# Walking a Nanobody Across the Surface of a DNA Polymerase Subunit

The target is DNA polymerase subunit beta from the TACK group of archaea; the sequence shown may be a single domain of it.

Target sequence: MQRNIPEKIIKTIERLISELSKKYKIKEVYLFGSYAKGVWIKTSDIDLVVVSDDFEGIDFMTRLDIINRIIWEKRIRPFIEVIPLTPKELEEKKKYSAVIMDAKKYWIRIL

Starting nanobody sequence: QVQLVESGGGLVQPGRSLRLSCAASGYTLRIFETAWYRQAPGKQRELVASIDLLGRTKYADSVKGRFTISRDNGKNTVYLQMNSLKPEDTAVYYCNVVDTDYWGQGTQVTVSS

Predicted complex (target, then binder):
């Protein structure tokens, strides 16, 4: 795993999680994608799975809209791609989602 | 290459204190959940304490009130303050980045009269 994740990327992740924690009781967060694999380049996206019971009753696209609005309003850069799931949805996606099935092999737990 | 190096173990009398350190290189502990585990001879490795990005901590029931996990992001180091040590705390203590295979070599803590 690459030891030199840029300080800016680390700070960006911290800022988003701190802001999301003001609105949601966050249960788990996983880093996946190129940063978790250690194969990132300057233009790589930051990829997170964020798990909260508080997403229950909110459809997936609405969750994305809320989170992306927070990112925009708080000027959180570079962009973080968030997959916002309930604990139940995560367990289902571990079984049936190609993206999650692959990511779980190497993802890194942040929370 | 990722390295986790534990230090601070030793032989102490019951009731005394030790502070363990887990220093990381090649890996930023600041944003990843990090834990202390321990393993006594003939026993399975058990979780002692963990700390996450938000500073939320978990403790095994057997150490609550006596042990404190903390992190110094400037030094990329996680600590375990162990107070009121008991013979039952005798073990090799390991630090680990949770849900990974990154483990230190361990540091021995022996609590004996």
């Amino acid at each position: 795993m690459q030891r030199n994740i840029p300080e800016k990327i680390i700070k960006t992740i911290e800022r988003l999680i701190s802001e999301l924690s003001k609105k949601y009781k966050i249960k788990e967060v996983y880093l996946f994608g190129s940063y978790a694999k250690g194969v990132w380049i300057k233009t790589s996206d930051i990829d997170l799975v964020v798990v909260s019971d508080d997403f229950e009753g909110i459809d997936f696209m609405t969750r994305l809209d809320i989170i992306n609005r927070i990112i925009w309003e708080k000027r959180i850069r570079p962009f973080i791609e968030v997959i916002p799931l309930t604990p139940k949805e995560l367990e289902e996606k571990k079984k049936y989602s190609a993206v999650i099935m692959d990511a779980k092999k190497y993802w890194i737990r942040i929370l | 290459q990722v390295q986790l190096v534990e230090s601070g173990g030793g032989l102490v009398q019951p009731g005394r204190s030790l502070r363990l350190s887990c220093a990381a290189s090649g890996y930023t502990l600041r944003i990843f959940e990090t834990a202390w585990y321990r393993q006594a001879p003939g026993k399975q490795r058990e979780l002692v304490a963990s700390i996450d990005l938000l500073g939320r901590t978990k403790y095994a029931d057997s150490v609550k009130g006596r042990f404190t996990i903390s992190r110094d992001n400037g030094k990329n180091t996680v600590y375990l303050q162990m107070n009121s040590l008991k013979p039952e705390d005798t073990a090799v203590y390991y630090c680990n980045v949770v849900d990974t295979d990154y483990w230190g070599q361990g540091t021995q803590v022996t609590v004996s009269s």

Every structure and every verdict on binding below was computed, not measured in an experiment. Residues are numbered sequentially along each chain.

## The first CDR2 contact and the start of CDR1

The first variant made one swap in CDR2, aspartate 52 to lysine. It was expected to be a weaker binder than the parent sequence, meaning the best design so far, which here was the starting one and remained so. In the parent, the binder's Asp52 lay against the target's Leu111. The model could not place the variant reliably, so no contacts can be read for Lys52. Reversing the charge may have been the problem, although the contacts show no charged partner for Asp52.

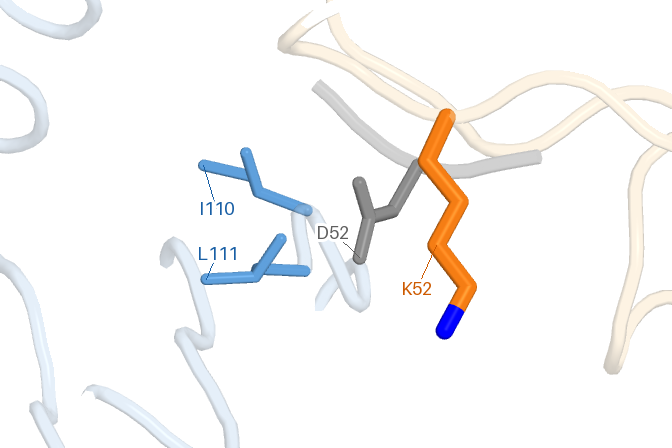
Aspartate 52 to lysine, with the old side chain in gray, the new one in orange, and the target's Ile110 and Leu111 in blue. The close-ups each come from a single predicted structure, whose polar contacts are dashed; the description keeps to bonds found in a majority of the models.

The next variant combined glycine 26 to serine, in CDR1, with aspartate 52 to serine. The calculation disfavored the pair, and the parent sequence stayed in place. The binder's Gly26 had made only slight contact with the target's Arg3, while Asp52 rested on Leu111. Neither serine could be located dependably against the target. Losing the charge at position 52 is one possible reason, but the two swaps were made together and their effects cannot be separated.

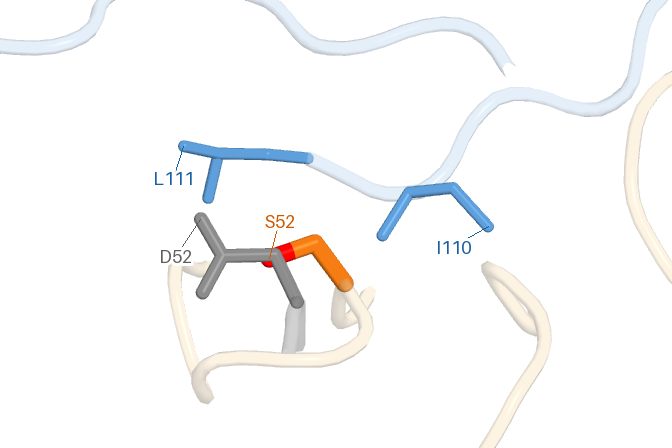
Aspartate 52 to serine, shown with the target's Ile110 and Leu111.

Position 26 was then changed alone, glycine 26 to glutamate. This variant too was expected to be a weaker binder, and it was not carried forward. On charge alone, an acid near the target's Arg3 might have looked attractive, yet the predicted complex was too uncertain to show any such pairing. Glycine has no side chain, so one inference is that this spot has little room for one.

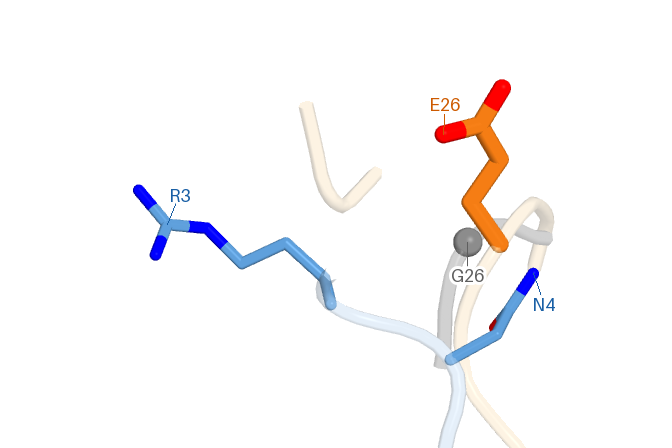
Glycine 26 to glutamate, shown with the target's Arg3 and Asn4.

## The middle of CDR1, with its CDR2 neighbor

Next came glutamate 33 to aspartate, in CDR1. The calculation disfavored it, leaving the parent sequence unchanged. Glu33 had two links to the target's Arg109: a hydrogen bond between the two backbones and a salt bridge through its side chain. Aspartate carries the same charge on a shorter side chain, so it may have reached Arg109 less well. That remains a guess, since the variant's own contacts were not predicted clearly.

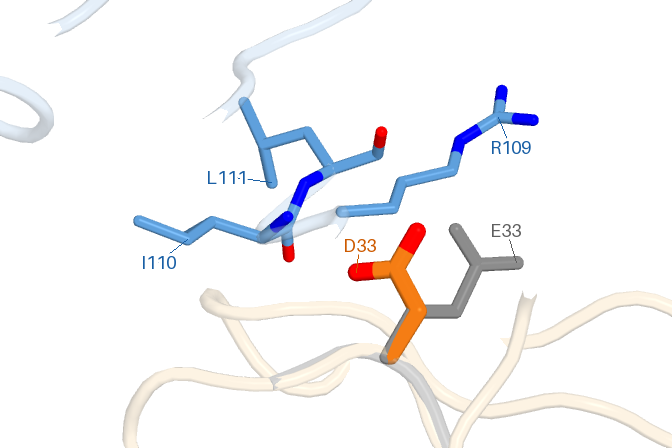
Glutamate 33 to aspartate, laid onto the earlier design's pose, with the target's Arg109, Ile110 and Leu111.

A double variant followed: isoleucine 31 to leucine in CDR1 and leucine 53 to threonine in CDR2. It was expected to be a weaker binder, and the parent sequence held. Ile31 had touched the target's Ile10 and Glu14. Leu53 had sat against Glu14, Ile17 and Ile110, and its backbone was hydrogen-bonded to that of Ile110. With no dependable model of the new complex, the likeliest culprit is threonine, which is smaller and more polar than the leucine it replaced. The leucine at 31 cannot be cleared, however.

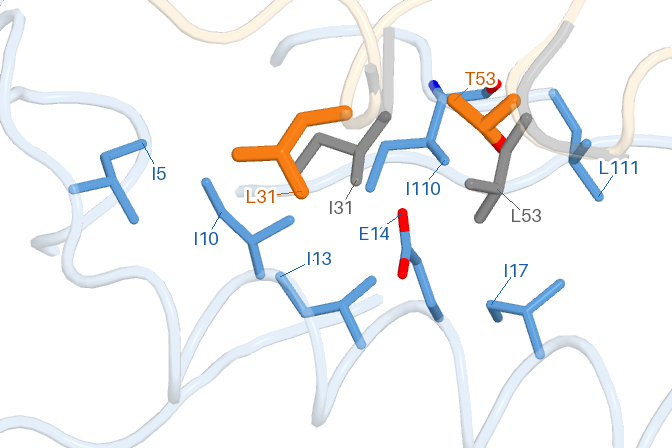
Isoleucine 31 to leucine and leucine 53 to threonine, laid onto the earlier design's pose, with the target's Ile5, Ile10, Ile13, Glu14, Ile17, Ile110 and Leu111.

## CDR3 and the outer end of CDR1

In CDR3, aspartate 99 to alanine was tried. The variant was disfavored by the calculation and set aside. Asp99 had come only marginally close to the target's Tyr30 and Arg109, and the model did not settle on where Ala99 would lie. Alanine removes a negative charge from the neighborhood of a positive arginine, which may account for the result.

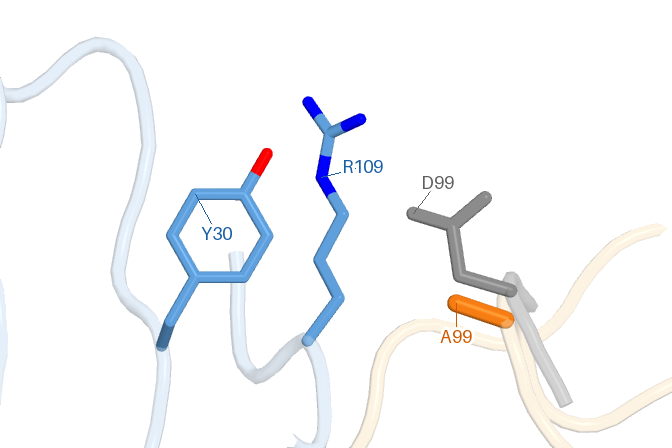
Aspartate 99 to alanine, shown with the target's Tyr30 and Arg109.

Back in CDR1, the swap was threonine 28 to tyrosine. It was expected to make a weaker binder, so threonine stayed. Thr28 had rested on the target's Ile10, a small side chain on a nonpolar one. Tyrosine is far larger, and may have been too bulky for the space, but the prediction was too unsure to show where it went.

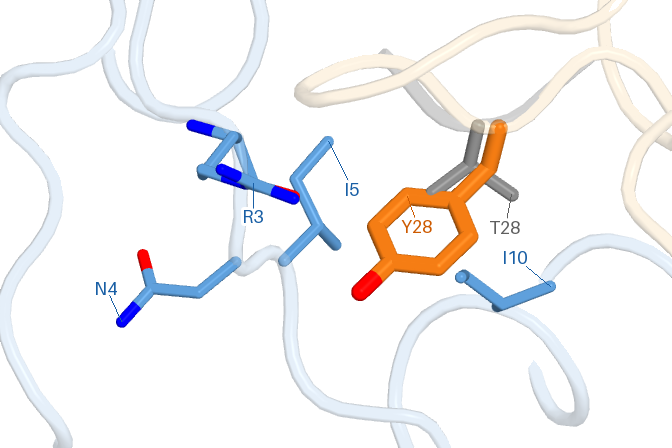
Threonine 28 to tyrosine, laid onto the earlier design's pose, with the target's Arg3, Asn4, Ile5 and Ile10.

## CDR2 and CDR1 along the target's last strand

Two CDR2 swaps came next, aspartate 52 to glutamate and arginine 56 to asparagine. The calculation rated this variant about level with the parent sequence, which was retained. Glu52 kept the contact with the target's Leu111. Arg56 had used its side chain to hydrogen-bond to the backbone of Ile26, whereas Asn56 held no steady contact. Glutamate preserves the negative charge, which may be why position 52 tolerated it. The lost hydrogen bond either mattered little or was offset.

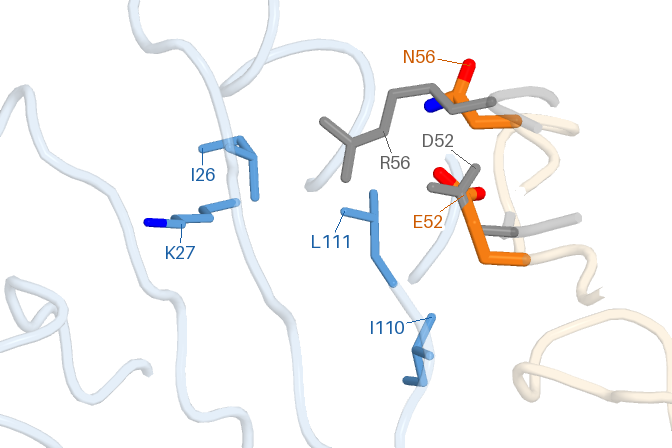
Aspartate 52 to glutamate and arginine 56 to asparagine, shown with the target's Ile26, Lys27, Ile110 and Leu111.

The following variant paired isoleucine 31 to leucine with leucine 53 to isoleucine. It was expected to be a weaker binder and was dropped. All the side chains involved are nonpolar and of equal size, differing only in where they branch. Shape is therefore the plausible issue among the target's Ile10, Glu14, Ile17 and Ile110. The new arrangement was not predicted firmly enough to say which position was at fault.

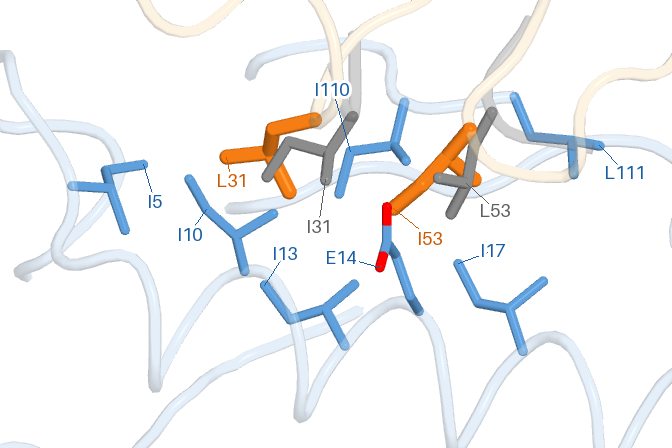
Isoleucine 31 to leucine and leucine 53 to isoleucine, shown with the target's Ile5, Ile10, Ile13, Glu14, Ile17, Ile110 and Leu111.

Position 33 was revisited with glutamate 33 to leucine. The calculation favored this variant, and it became the new parent sequence. Leu33 gave up the salt bridge to the target's Arg109 but kept the backbone hydrogen bond and lay against the same residue. Elsewhere, Ile31 of the binder gained Ile110 and lost Glu14, while Arg56 picked up Leu111. A nonpolar side chain probably suits this strand better than a charged one that has to be buried.

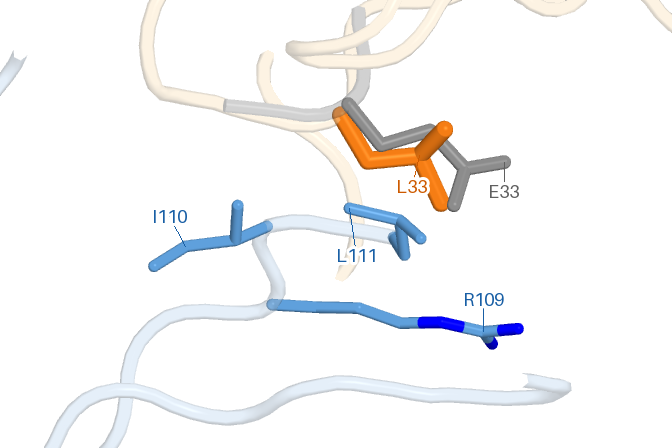
Glutamate 33 to leucine, shown with the target's Arg109, Ile110 and Leu111.

## The tip of CDR1: positions 32 and 33

Next door, the swap was phenylalanine 32 to arginine. The variant was expected to be a stronger binder, and it was carried forward as the parent sequence. Arg32 kept the contact that Phe32 had made with the target's Ile108. Leu33 now also reached Leu111, although Tyr27 and Thr28 lost backbone hydrogen bonds to Asn4, and Thr28 moved off Ile10. Arginine can lay its carbon chain on a nonpolar residue while its charged end stays in water, which may explain the gain.

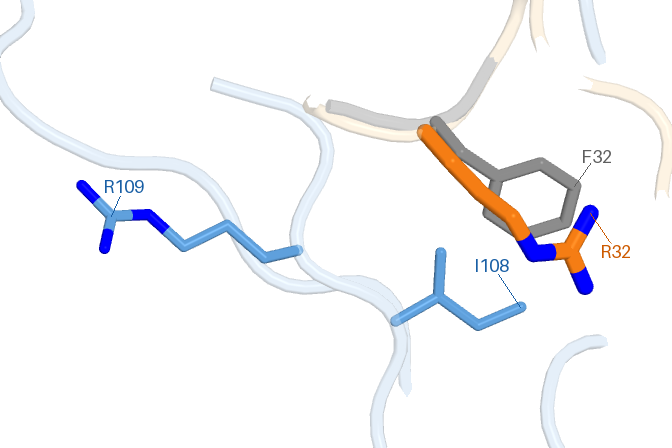
Phenylalanine 32 to arginine, shown with the target's Ile108 and Arg109.

Leucine 33 to glutamate then restored the original residue at 33, now beside Arg32. It was expected to be a much weaker binder, and Leu33 was kept. Leu33 had been bonded to Arg109 through the backbone and had touched both Arg109 and Leu111. No trustworthy picture of Glu33 emerged. Placing a charge next to nonpolar Leu111 probably cost more than attraction to Arg109 could repay.

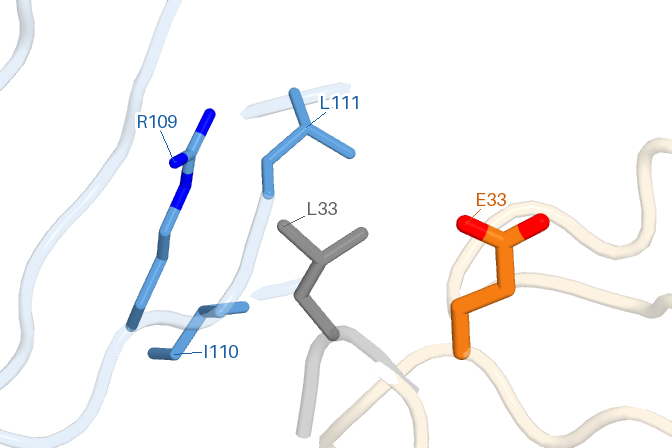
Leucine 33 to glutamate, shown with the target's Arg109, Ile110 and Leu111.

## CDR2 again, with the edge of CDR1

A double variant brought in two large aromatic residues, glycine 26 to tryptophan and aspartate 52 to tyrosine. The calculation strongly disfavored it, and the parent sequence stood. Gly26 had only grazed the target's Asn4, and Asp52 had rested on Leu111. Crowding is a reasonable suspicion with so much added bulk, but the model gave no clear view of either residue, and the blame cannot be divided.

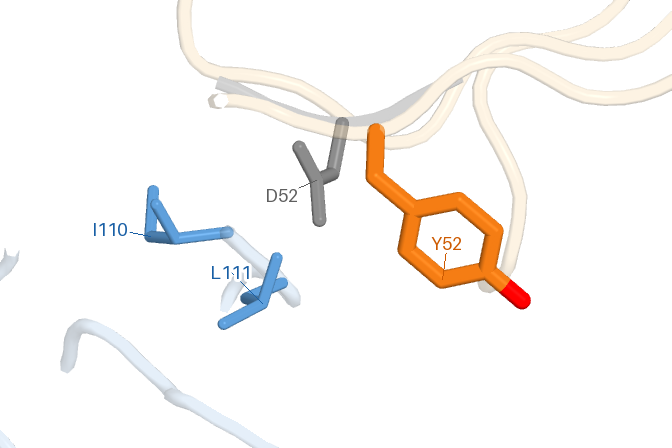
Aspartate 52 to tyrosine, shown with the target's Ile110 and Leu111.

Aspartate 52 to threonine was next combined with leucine 54 to phenylalanine. This pair was expected to give a much weaker binder and went no further. Leu54 had sat against the target's Ile17 and Leu111, with Asp52 also on Leu111. Phenylalanine is bulkier and stiffer than leucine and may not have fitted, though the lost charge at 52 could equally have contributed. The variant's contacts remained unresolved.

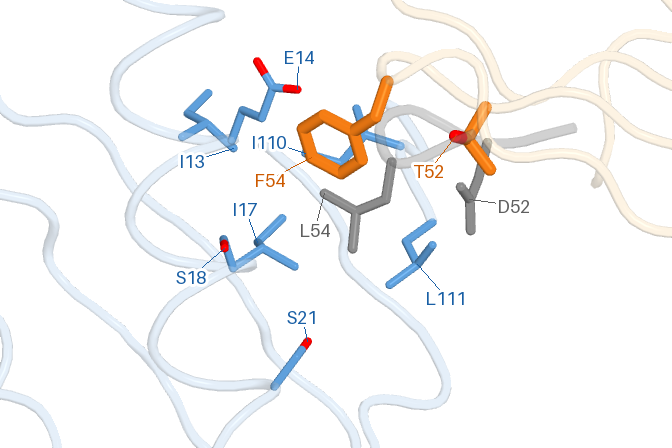
Aspartate 52 to threonine and leucine 54 to phenylalanine, shown with the target's Ile13, Glu14, Ile17, Ser18, Ser21, Ile110 and Leu111.

## Position 31 alone, and CDR3 once more

Isoleucine 31 to leucine was now tested by itself. The calculation disfavored it, so isoleucine remained. This time the complex was modelled clearly: Ile31 had touched the target's Ile5, Ile10 and Ile110, while Leu31 kept Ile10 and Ile110 but exchanged Ile5 for Ile108. The number of nonpolar partners did not fall, so the different branching of the side chain is the likelier reason.

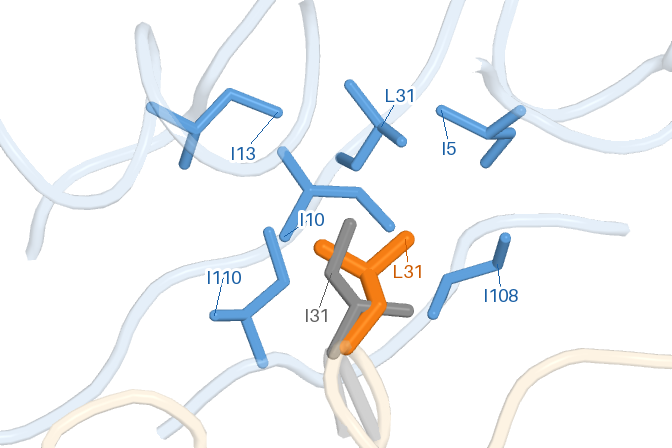
Isoleucine 31 to leucine, shown with the target's Ile5, Ile10, Ile13, Leu31, Ile108 and Ile110.

In CDR3, aspartate 99 to tryptophan followed. It was expected to be a much weaker binder, and the parent sequence was kept. In that parent, Asp99 formed a salt bridge with the target's Arg109. Tryptophan cannot do this and is far larger. Either property could have hurt, and no reliable placement was available to choose between them.

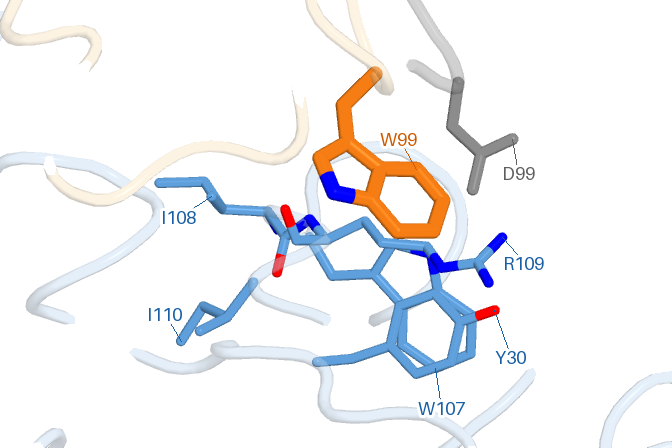
Aspartate 99 to tryptophan, laid onto the earlier design's pose, with the target's Tyr30, Trp107, Ile108, Arg109 and Ile110.

## CDR1 and CDR2 together, then the CDR3 loop

The next variant joined arginine 32 to tyrosine with leucine 54 to methionine. The calculation favored the pair, which became the parent sequence. Tyr32 kept the contact with the target's Ile108. Met54 held on to Ile17 and Leu111 and added Glu14 and Ser18, while Thr28 regained Ile10 and Leu33 lost Leu111. Methionine's long, flexible side chain may have helped it spread over more of the helix, but the credit must be shared with Tyr32.

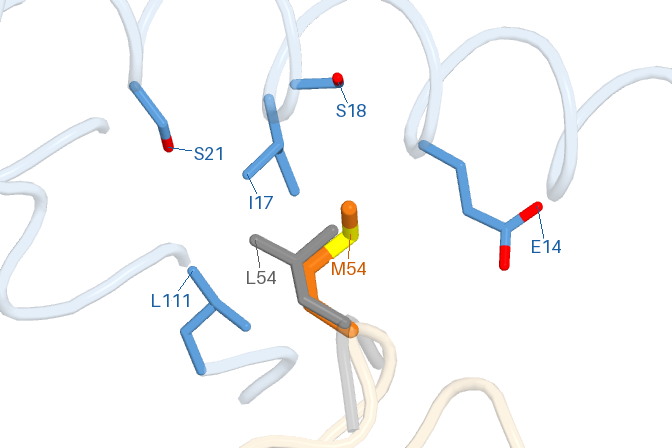
Leucine 54 to methionine, shown with the target's Glu14, Ile17, Ser18, Ser21 and Leu111.

Threonine 100 to serine was a small swap in CDR3. It was expected to be a stronger binder and was carried forward. The contacts do not explain why: neither residue held a steady contact with the target, and the neighboring Asp99 even lost its salt bridge to Arg109.

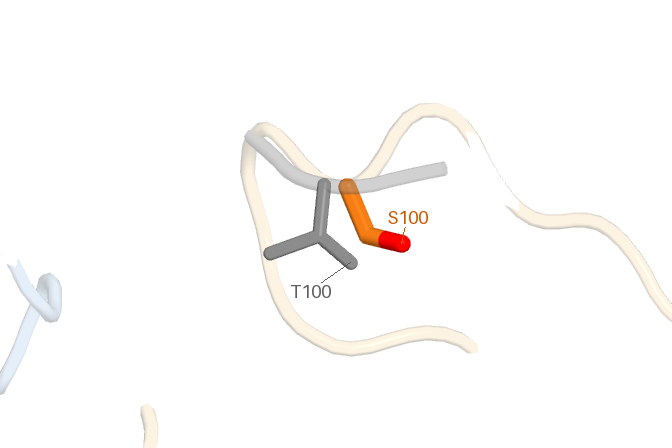
Threonine 100 to serine, with no target residue close enough to be drawn.

Also in CDR3, valine 98 to aspartate was tried. The calculation disfavored it, and valine stayed. Val98 had scarcely met the target's Arg109, whereas Asp98 lay against it and formed a salt bridge. Arg56 also gained a side-chain hydrogen bond to the backbone of Lys27 and a contact with Leu111. These additions should have helped on paper, so the contacts leave the result unexplained.

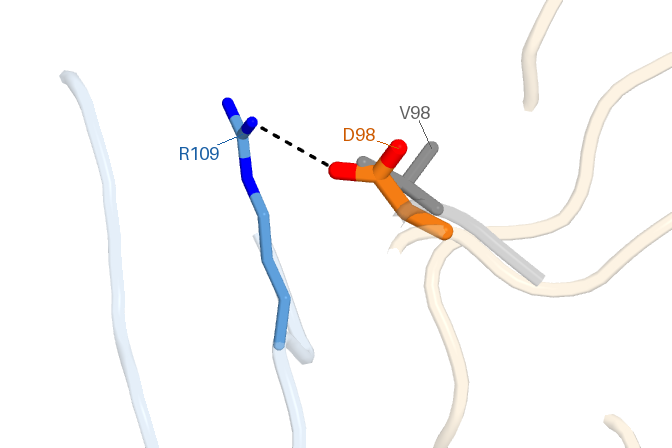
Valine 98 to aspartate, shown with the target's Arg109.

## The design that emerged

The overall best was the parent sequence from the threonine 100 to serine swap. It differs from the start at Tyr32, Leu33, Met54 and Ser100, and is predicted to bind far more strongly.

Final nanobody sequence: QVQLVESGGGLVQPGRSLRLSCAASGYTLRIYLTAWYRQAPGKQRELVASIDLMGRTKYADSVKGRFTISRDNGKNTVYLQMNSLKPEDTAVYYCNVVDSDYWGQGTQVTVSS

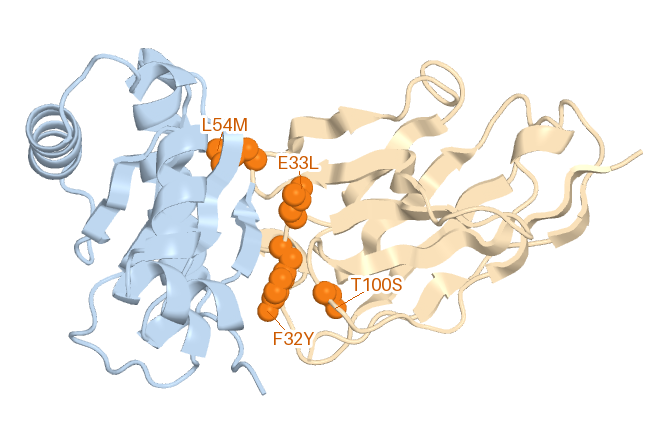
The whole final complex, with the target in pale blue, the binder in pale orange, and the side chains that differ from the start as orange spheres.

## What this target wants from a binder

The predictions favor a mostly nonpolar CDR1 and CDR2 surface set against the target's first helix and its last strand, Ile108 to Leu111. At position 33 they favor leucine, which kept the backbone bond to Arg109; both acids fared worse there. Position 31 favors isoleucine over leucine, a preference seen when that swap stood alone. Position 53 seems to favor leucine, though both alternatives were tested only alongside a change at 31.

Position 32 should cover Ile108 with a side chain that also has a polar end: arginine outdid phenylalanine, and tyrosine was then favored in company with Met54. At 54, flexible methionine looks better than bulky phenylalanine, but each arrived with a second swap. Position 52 appears to want an acid. Lysine alone was disfavored, as were the pairs containing serine, threonine or tyrosine, while glutamate held level in its pair.

Around these, the predictions favor small residues at 26 and 28, with glycine and threonine the best tried. Arg30 was never varied, but its salt bridges to Glu7 and Glu14 of the helix are a sensible feature to keep. In CDR3, Asp99 is best left alone, even though its salt bridge was not always present.

The broader caution concerns Arg109. It invites acidic partners, yet replacing Glu33 with leucine was favored and adding Asp98 was not. A new salt bridge is not enough by itself to expect a stronger binder here.